Scientist: The target is a ferritin from the Bacteroidota/Chlorobiota group, and the site is a helical surface mixing aromatic rings, amides and charges. How does a minibinder cover the greasy parts while satisfying the polar ones?

The target sequence: MINKRVEAAVNEQIKREEHSSRLYLAMASWCEVTGFPGAAAFLYAQAEEERMHMLKFVHYLNDRNGHALMSALDMPNPEYKSLKDVFEQVMKHEEYITASINELYGVSFEEKDFTTGNFLQWFINEQIEEESTMRGILDKLNLAGDGQSGGLFHIDKELTTIATARANASTTAQ

The starting binder: RRRRSRRTRAIAYFLLSLFERGLKREIRKYERLAKKSGDSEYIEIVEDLKYTLKNTRRTKKRVKSR

This is the structural model for those sequences.
Amino acid sequence: MINKRVEAAVNEQIKREEHSSRLYLAMASWCEVTGFPGAAAFLYAQAEEERMHMLKFVHYLNDRNGHALMSALDMPNPEYKSLKDVFEQVMKHEEYITASINELYGVSFEEKDFTTGNFLQWFINEQIEEESTMRGILDKLNLAGDGQSGGLFHIDKELTTIATARANASTTAQ
Amino acid sequence: RRRRSRRTRAIAYFLLSLFERGLKREIRKYERLAKKSGDSEYIEIVEDLKYTLKNTRRTKKRVKSR
């Protein structure tokens, strides 16, 4: 049976992960309307991945005889200055989520909940990958911002490729 | 931004190190209980904790190398 403090912290993370999904969906829609279909495809896929992360926490909590709570969510930021601005905010958000996972890991240790700590290690590894991916994209956008206008088109085509690769990997993991 | 990322990874590494020490203590406890009683339930607990310890060490390595 899961400790009440750990249960509350997991429920807060469920809220954060669901917000991540909505944020990336809002960004994807902005990219689509603004003429970045590759970035849109990438962020639509990311929104679905974050929803799966949220559900992973929900199922874990249910398996520990906890009660998963669906909290109210604020409207994500609907406006961005540029594609670079979108990915700057993505990177900032992923750093926030990493910090929140670290906080939850700390709670699991303090409560001697080694089962929760073990469960969270998947997310620690996932955040390393998420931050690495987003940093790589942002680095390319920073270079393109100083270069020719065709740089954004090339990066957008690359984002389509990344989105396709993620879809294929997800299919094989079923 | 770079400094914040370094701090976040340092915090994760520190927390994983604390968790590793706690796991080692629990493993020693249940190894003693298994030896004393011969109960296979304690052996199974040790195996699960050792698996968690392996995962913890792998995650520490990954956090450190980034």

Colleague: It begins with one helix against the target's Y105, F109 and F114, and another along N118 to E129. All structures and binding effects here are a model's predictions, presumably sensible but unmeasured.

Scientist: What does V to F at binder position 63 do?

Colleague: It is computed to be unfavorable. Valine rests against the target's I128; with phenylalanine, no reliable pose emerges. The ring may be too bulky.

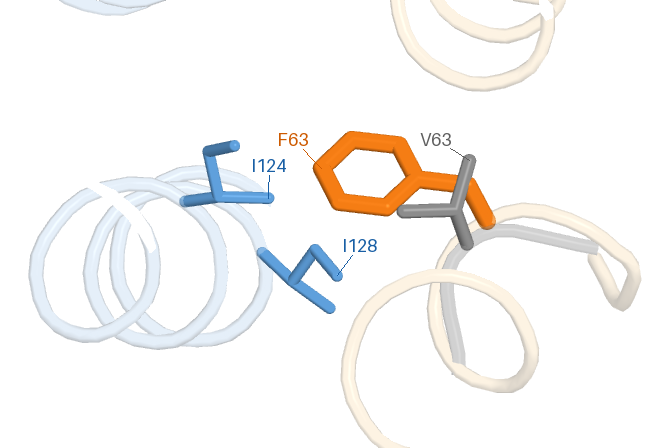
V to F at position 63, overlaid on the parent's pose near target I124 and I128, with the old side chain gray, the new orange and target residues blue. Only one of the repeated predictions is pictured each time, with dashes for its possible hydrogen bonds; some don't hold up in repeat predictions, and the text doesn't count them.

Scientist: Take R to Q at position 1, L to N at 23, E to Y at 26 and R to L at 62.

Colleague: That design is less likely to bind, by the model, and its placement is uncertain. The parent's L23 and E26 touch target F114, and R62 forms a salt bridge with target E129 that leucine cannot make. Any of these could matter.

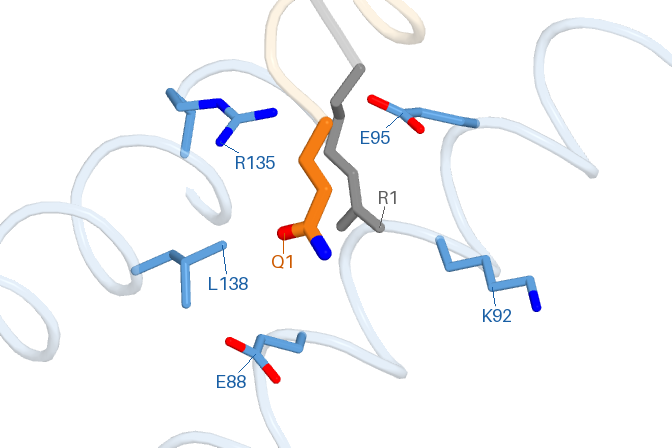
R to Q at position 1, near target E95 and R135.

Scientist: And L to F at position 18, L to V at 23 and T to Q at 52?

Colleague: Together they are computed to be unfavorable. The original residues meet the target's F109, F114 and N118, respectively. Their replacements may fit poorly, but without a dependable pose the cause stays open.

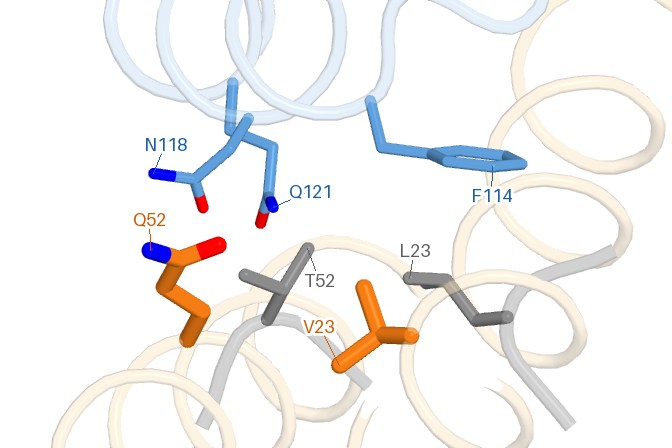
T to Q at position 52 and L to V at 23, with target F114, N118 and Q121.

Scientist: What about R to L at position 1, F to Y at 19, E to D at 26 and R to I at 62?

Colleague: By the model, binding is less likely, with no convincing pose. The binder's F19 nestles among target Y105, F109, F114 and G117, where an added hydroxyl might lack a partner. Isoleucine also forfeits the salt bridge to target E129.

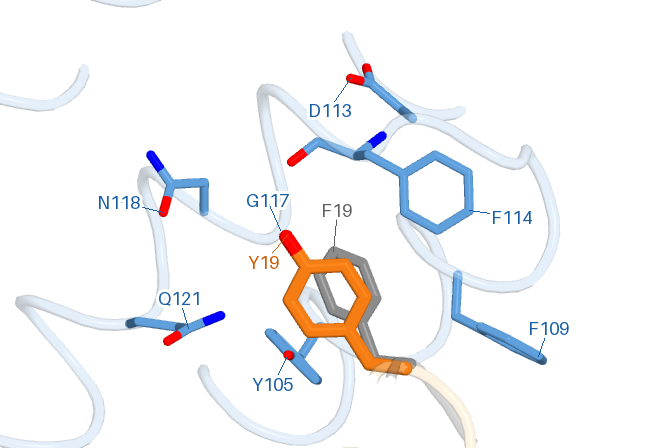
F to Y at position 19, overlaid on the parent's pose among target Y105, F109, F114 and G117.

Scientist: L to W at position 18?

Colleague: This is computed to be strongly favorable and becomes the parent. Like leucine, tryptophan lies against target F109, perhaps helping through its broader face. Elsewhere, the binder's T8 trades a hydrogen bond to target N102 for one to E131, so the gain may not be purely local.

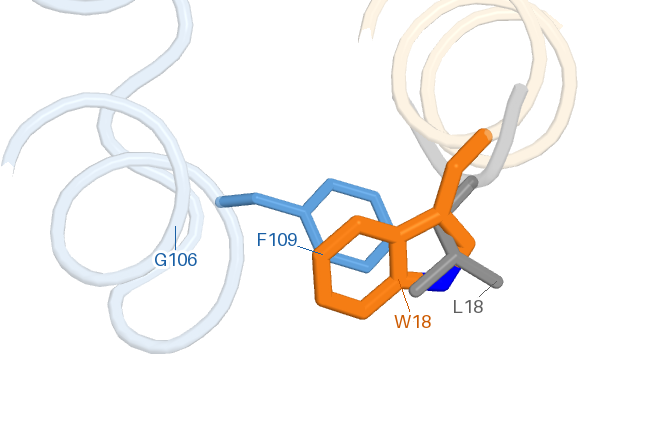
L to W at position 18, beside target G106 and F109.

Scientist: How about L to D at position 15, L to K at 16, R to M at 25 and N to F at 55?

Colleague: The design is far less likely to bind, by the model, and has no settled pose. Charges replace leucines that touch the target's N102, Y105 and Q121, and phenylalanine cannot keep the binder's N55 hydrogen bond to target N118. Either could be costly.

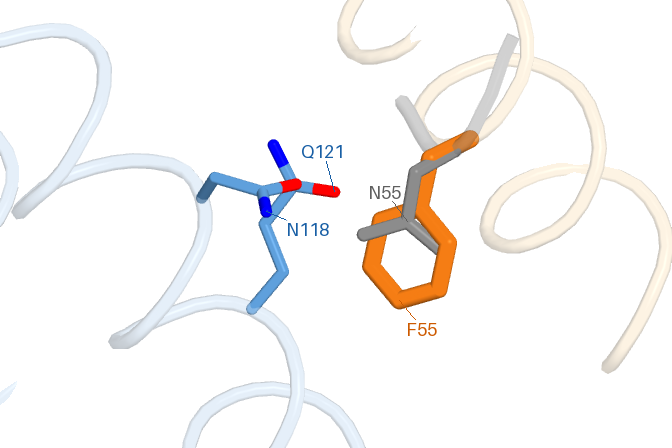
N to F at position 55, overlaid on the parent's pose near target N118 and Q121.

Scientist: R to E at position 4?

Colleague: It is computed to be about neutral, so the parent stays. Arginine pairs with target E95 but also sits near the positive R135; glutamate makes no lasting contact. Losing an attraction and a repulsion may balance out.

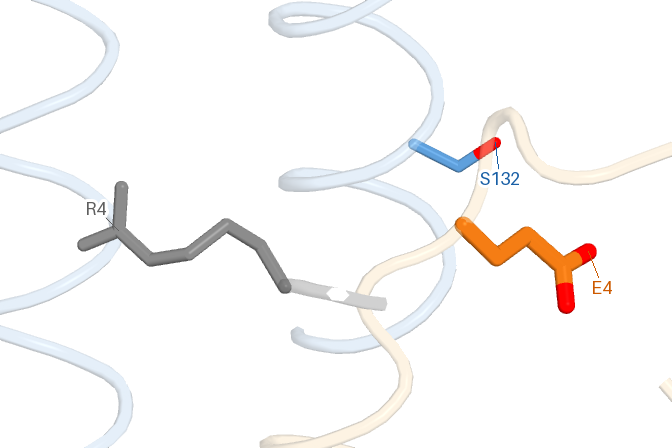
R to E at position 4 near target S132, with the parent overlaid on the new pose.

Scientist: L to H at position 16?

Colleague: Binding becomes much less likely, by the model. Leucine leans on target Q121, while the histidine design finds no trustworthy pose. That contact alone doesn't explain such a drop.

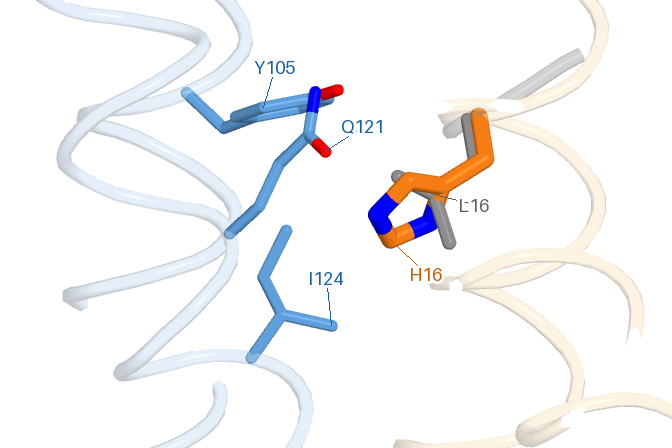
L to H at position 16, overlaid on the parent's pose near target Y105, Q121 and I124.

Scientist: Consider W to F at position 18, F to Y at 19, G to F at 22 and R to S at 62.

Colleague: The set is computed to be highly unfavorable, leaving the pose unresolved. Three substitutions face the target's aromatic patch, where the binder's G22 only grazes F109 and F114. Crowding is plausible, though no substitution is isolated.

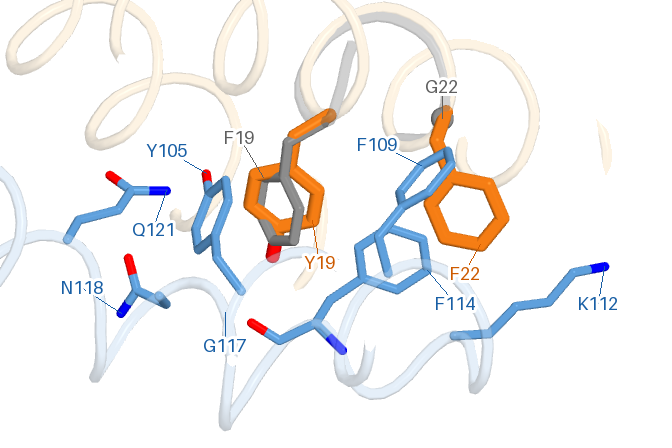
F to Y at position 19 and G to F at 22, overlaid on the parent's pose near target Y105, F109 and F114.

Scientist: T to V at position 56?

Colleague: By the model, this design is far less likely to bind and cannot be placed reliably. Valine is nearly threonine's shape but lacks the hydroxyl, which suggests that the hydrogen bond to target Q121 matters in this parent.

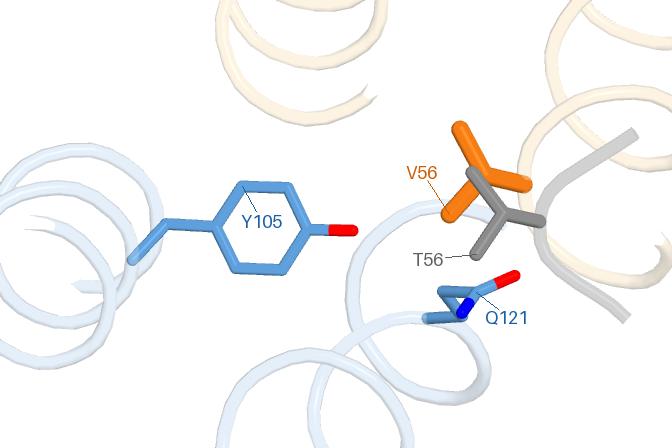
T to V at position 56, with target Y105 and Q121.

Scientist: What of R to E at position 4, F to M at 19 and G to A at 22?

Colleague: They are computed to be very unfavorable, with no firm pose. The position 4 substitution is neutral alone, so suspicion falls on the others. Flexible methionine may poorly replace a flat ring among the target's aromatics.

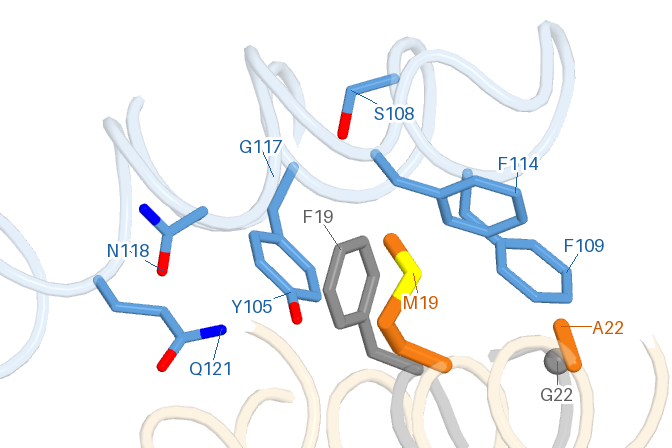
F to M at position 19 and G to A at 22, near target Y105, F109 and F114.

Scientist: And R to T at position 2, L to H at 16, W to L at 18 and T to I at 52?

Colleague: This design is more likely to bind, by the model, and all four carry forward. The binder's H16 hydrogen-bonds to target Y105 and N125, I52 reaches F114 as well as N118, and L18 still meets F109. Position 2 has no stable contact either way. Histidine alone is computed to be very unfavorable and this also undoes the tryptophan, so context evidently matters.

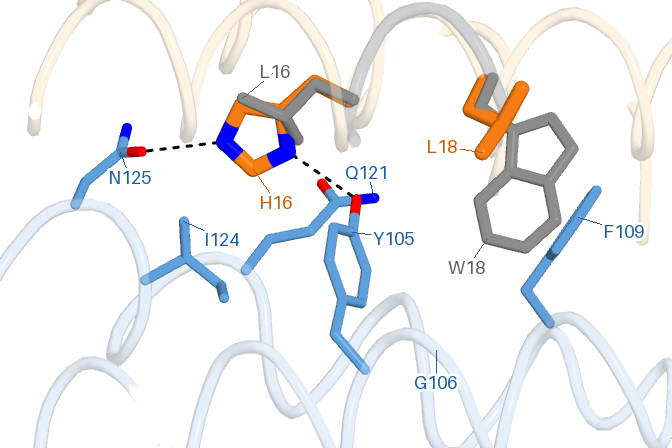
L to H at position 16 and W to L at 18, with target Y105, F109, Q121 and N125.

Scientist: L to Q at position 15, F to M at 19, L to A at 23 and I to M at 52?

Colleague: Binding is much less likely, by the model, and the pose is doubtful. All four original side chains are nonpolar and together span the target's Y105, F109 and F114. Making them polar, smaller or floppier probably loosens that cover.

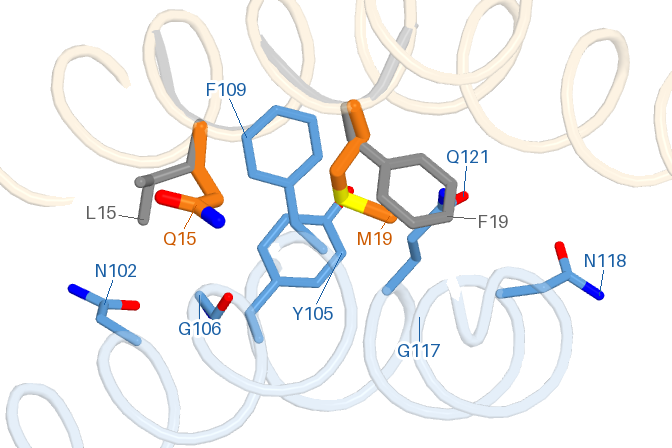
F to M at position 19 and L to Q at 15, overlaid on the parent's pose near target N102, Y105 and F109.

Scientist: Suppose L to R at position 23, E to R at 26 and I to V at 52.

Colleague: That is computed to be strongly unfavorable, without a credible pose. All three original residues touch target F114, and the binder's E26 pairs with target K112. Arginine there could turn attraction into repulsion.

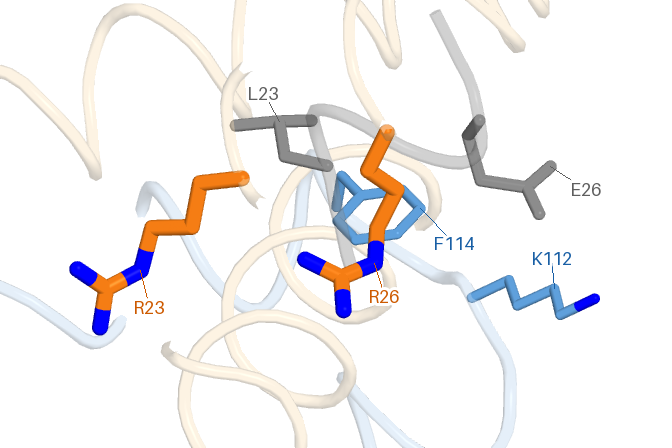
E to R at position 26 and L to R at 23, overlaid on the parent's pose near target K112 and F114.

Scientist: How do R to E at position 4, T to N at 8 and Y to L at 13 fare?

Colleague: They are computed to be favorable, giving a new parent. Position 8 leaves the target's I128 and E131; asparagine instead hydrogen-bonds to the E95 backbone and, through its own backbone, to N102. The binder's E4 touches target E95, without arginine's salt bridge or repulsion from R135. Position 13 stays out of steady contact. Helix 1 seems to reseat, but the credit can't be divided.

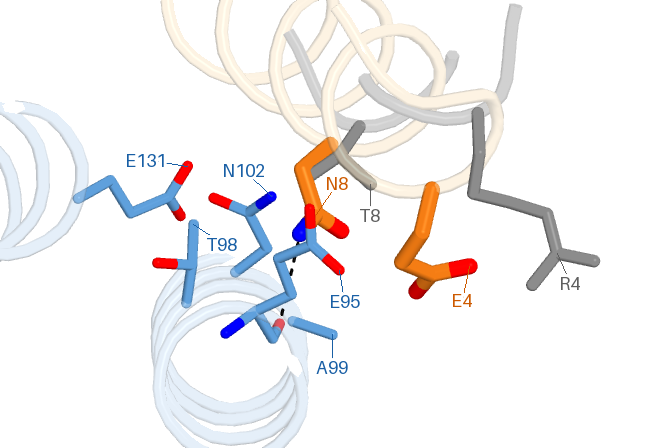
T to N at position 8 and R to E at 4, with the parent overlaid on the new pose near target E95, T98, N102 and E131.

Scientist: R to H at position 1, I to S at 11, F to V at 19 and V to Y at 63?

Colleague: By the model, this design is far less likely to bind, with no clear pose. Valine may underfill the binder's F19 site, serine shrinks the side chain touching target N102, and tyrosine adds bulk near target I128.

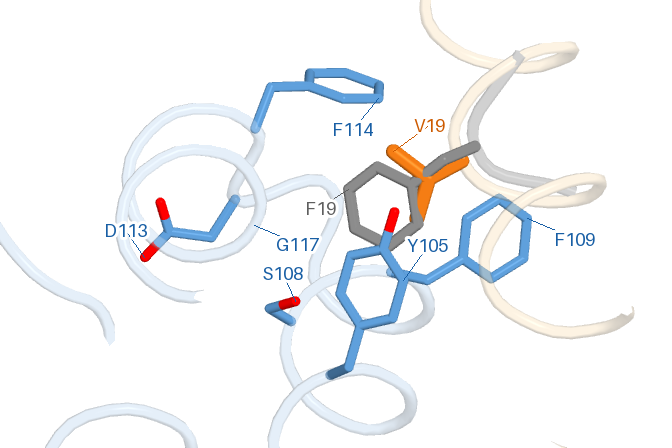
F to V at position 19, overlaid on the parent's pose among target Y105, F109 and F114.

Scientist: G to A at position 22?

Colleague: The computed effect is roughly neutral, and the parent keeps glycine. Alanine turns a glancing contact with target F114 into a closer one, so a methyl apparently fits but adds little.

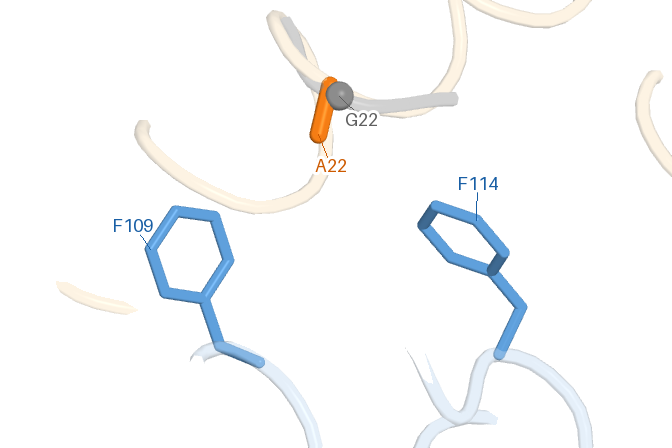
G to A at position 22, beside target F109 and F114.

Scientist: Which design comes out best overall?

Colleague: The one with T2, E4, N8, L13, H16 and I52. It is far more likely to bind than the start, by the model, and its interface is predicted with confidence.

Its sequence: RTRESRRNRAIALFLHSLFERGLKREIRKYERLAKKSGDSEYIEIVEDLKYILKNTRRTKKRVKSR

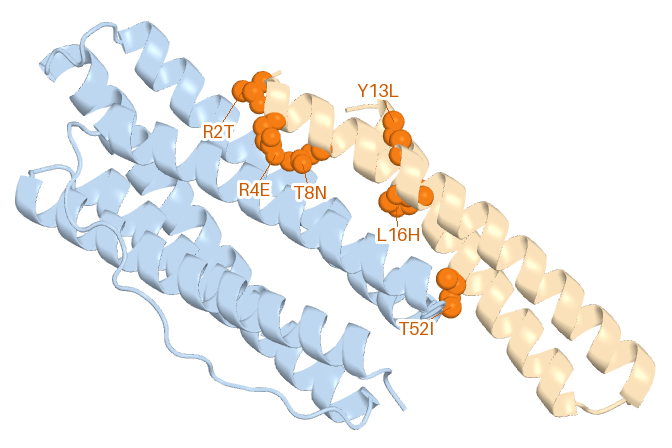
The final complex, with the target pale blue, the binder pale orange and side chains that differ from the start as orange spheres.

Scientist: So what does this target want?

Colleague: The predictions favor nonpolar cover for its Y105, F109 and F114, from the binder's F19 flanked by L15, L18, L23 and I52. Tryptophan at 18 also suits the starting background. Around that, they favor polar binder residues: N8 near target E95 and N102, H16, N55 and T59 along N118, Q121 and N125, and R62 opposite E129. Histidine at 16 helps only as part of a combination, if at all.

They disfavor phenylalanine at binder position 63 and losing the hydroxyl at 56. Replacing F19, putting charges at 15 or 23, and reversing the charge at 26 also look risky, though those appear only alongside other substitutions.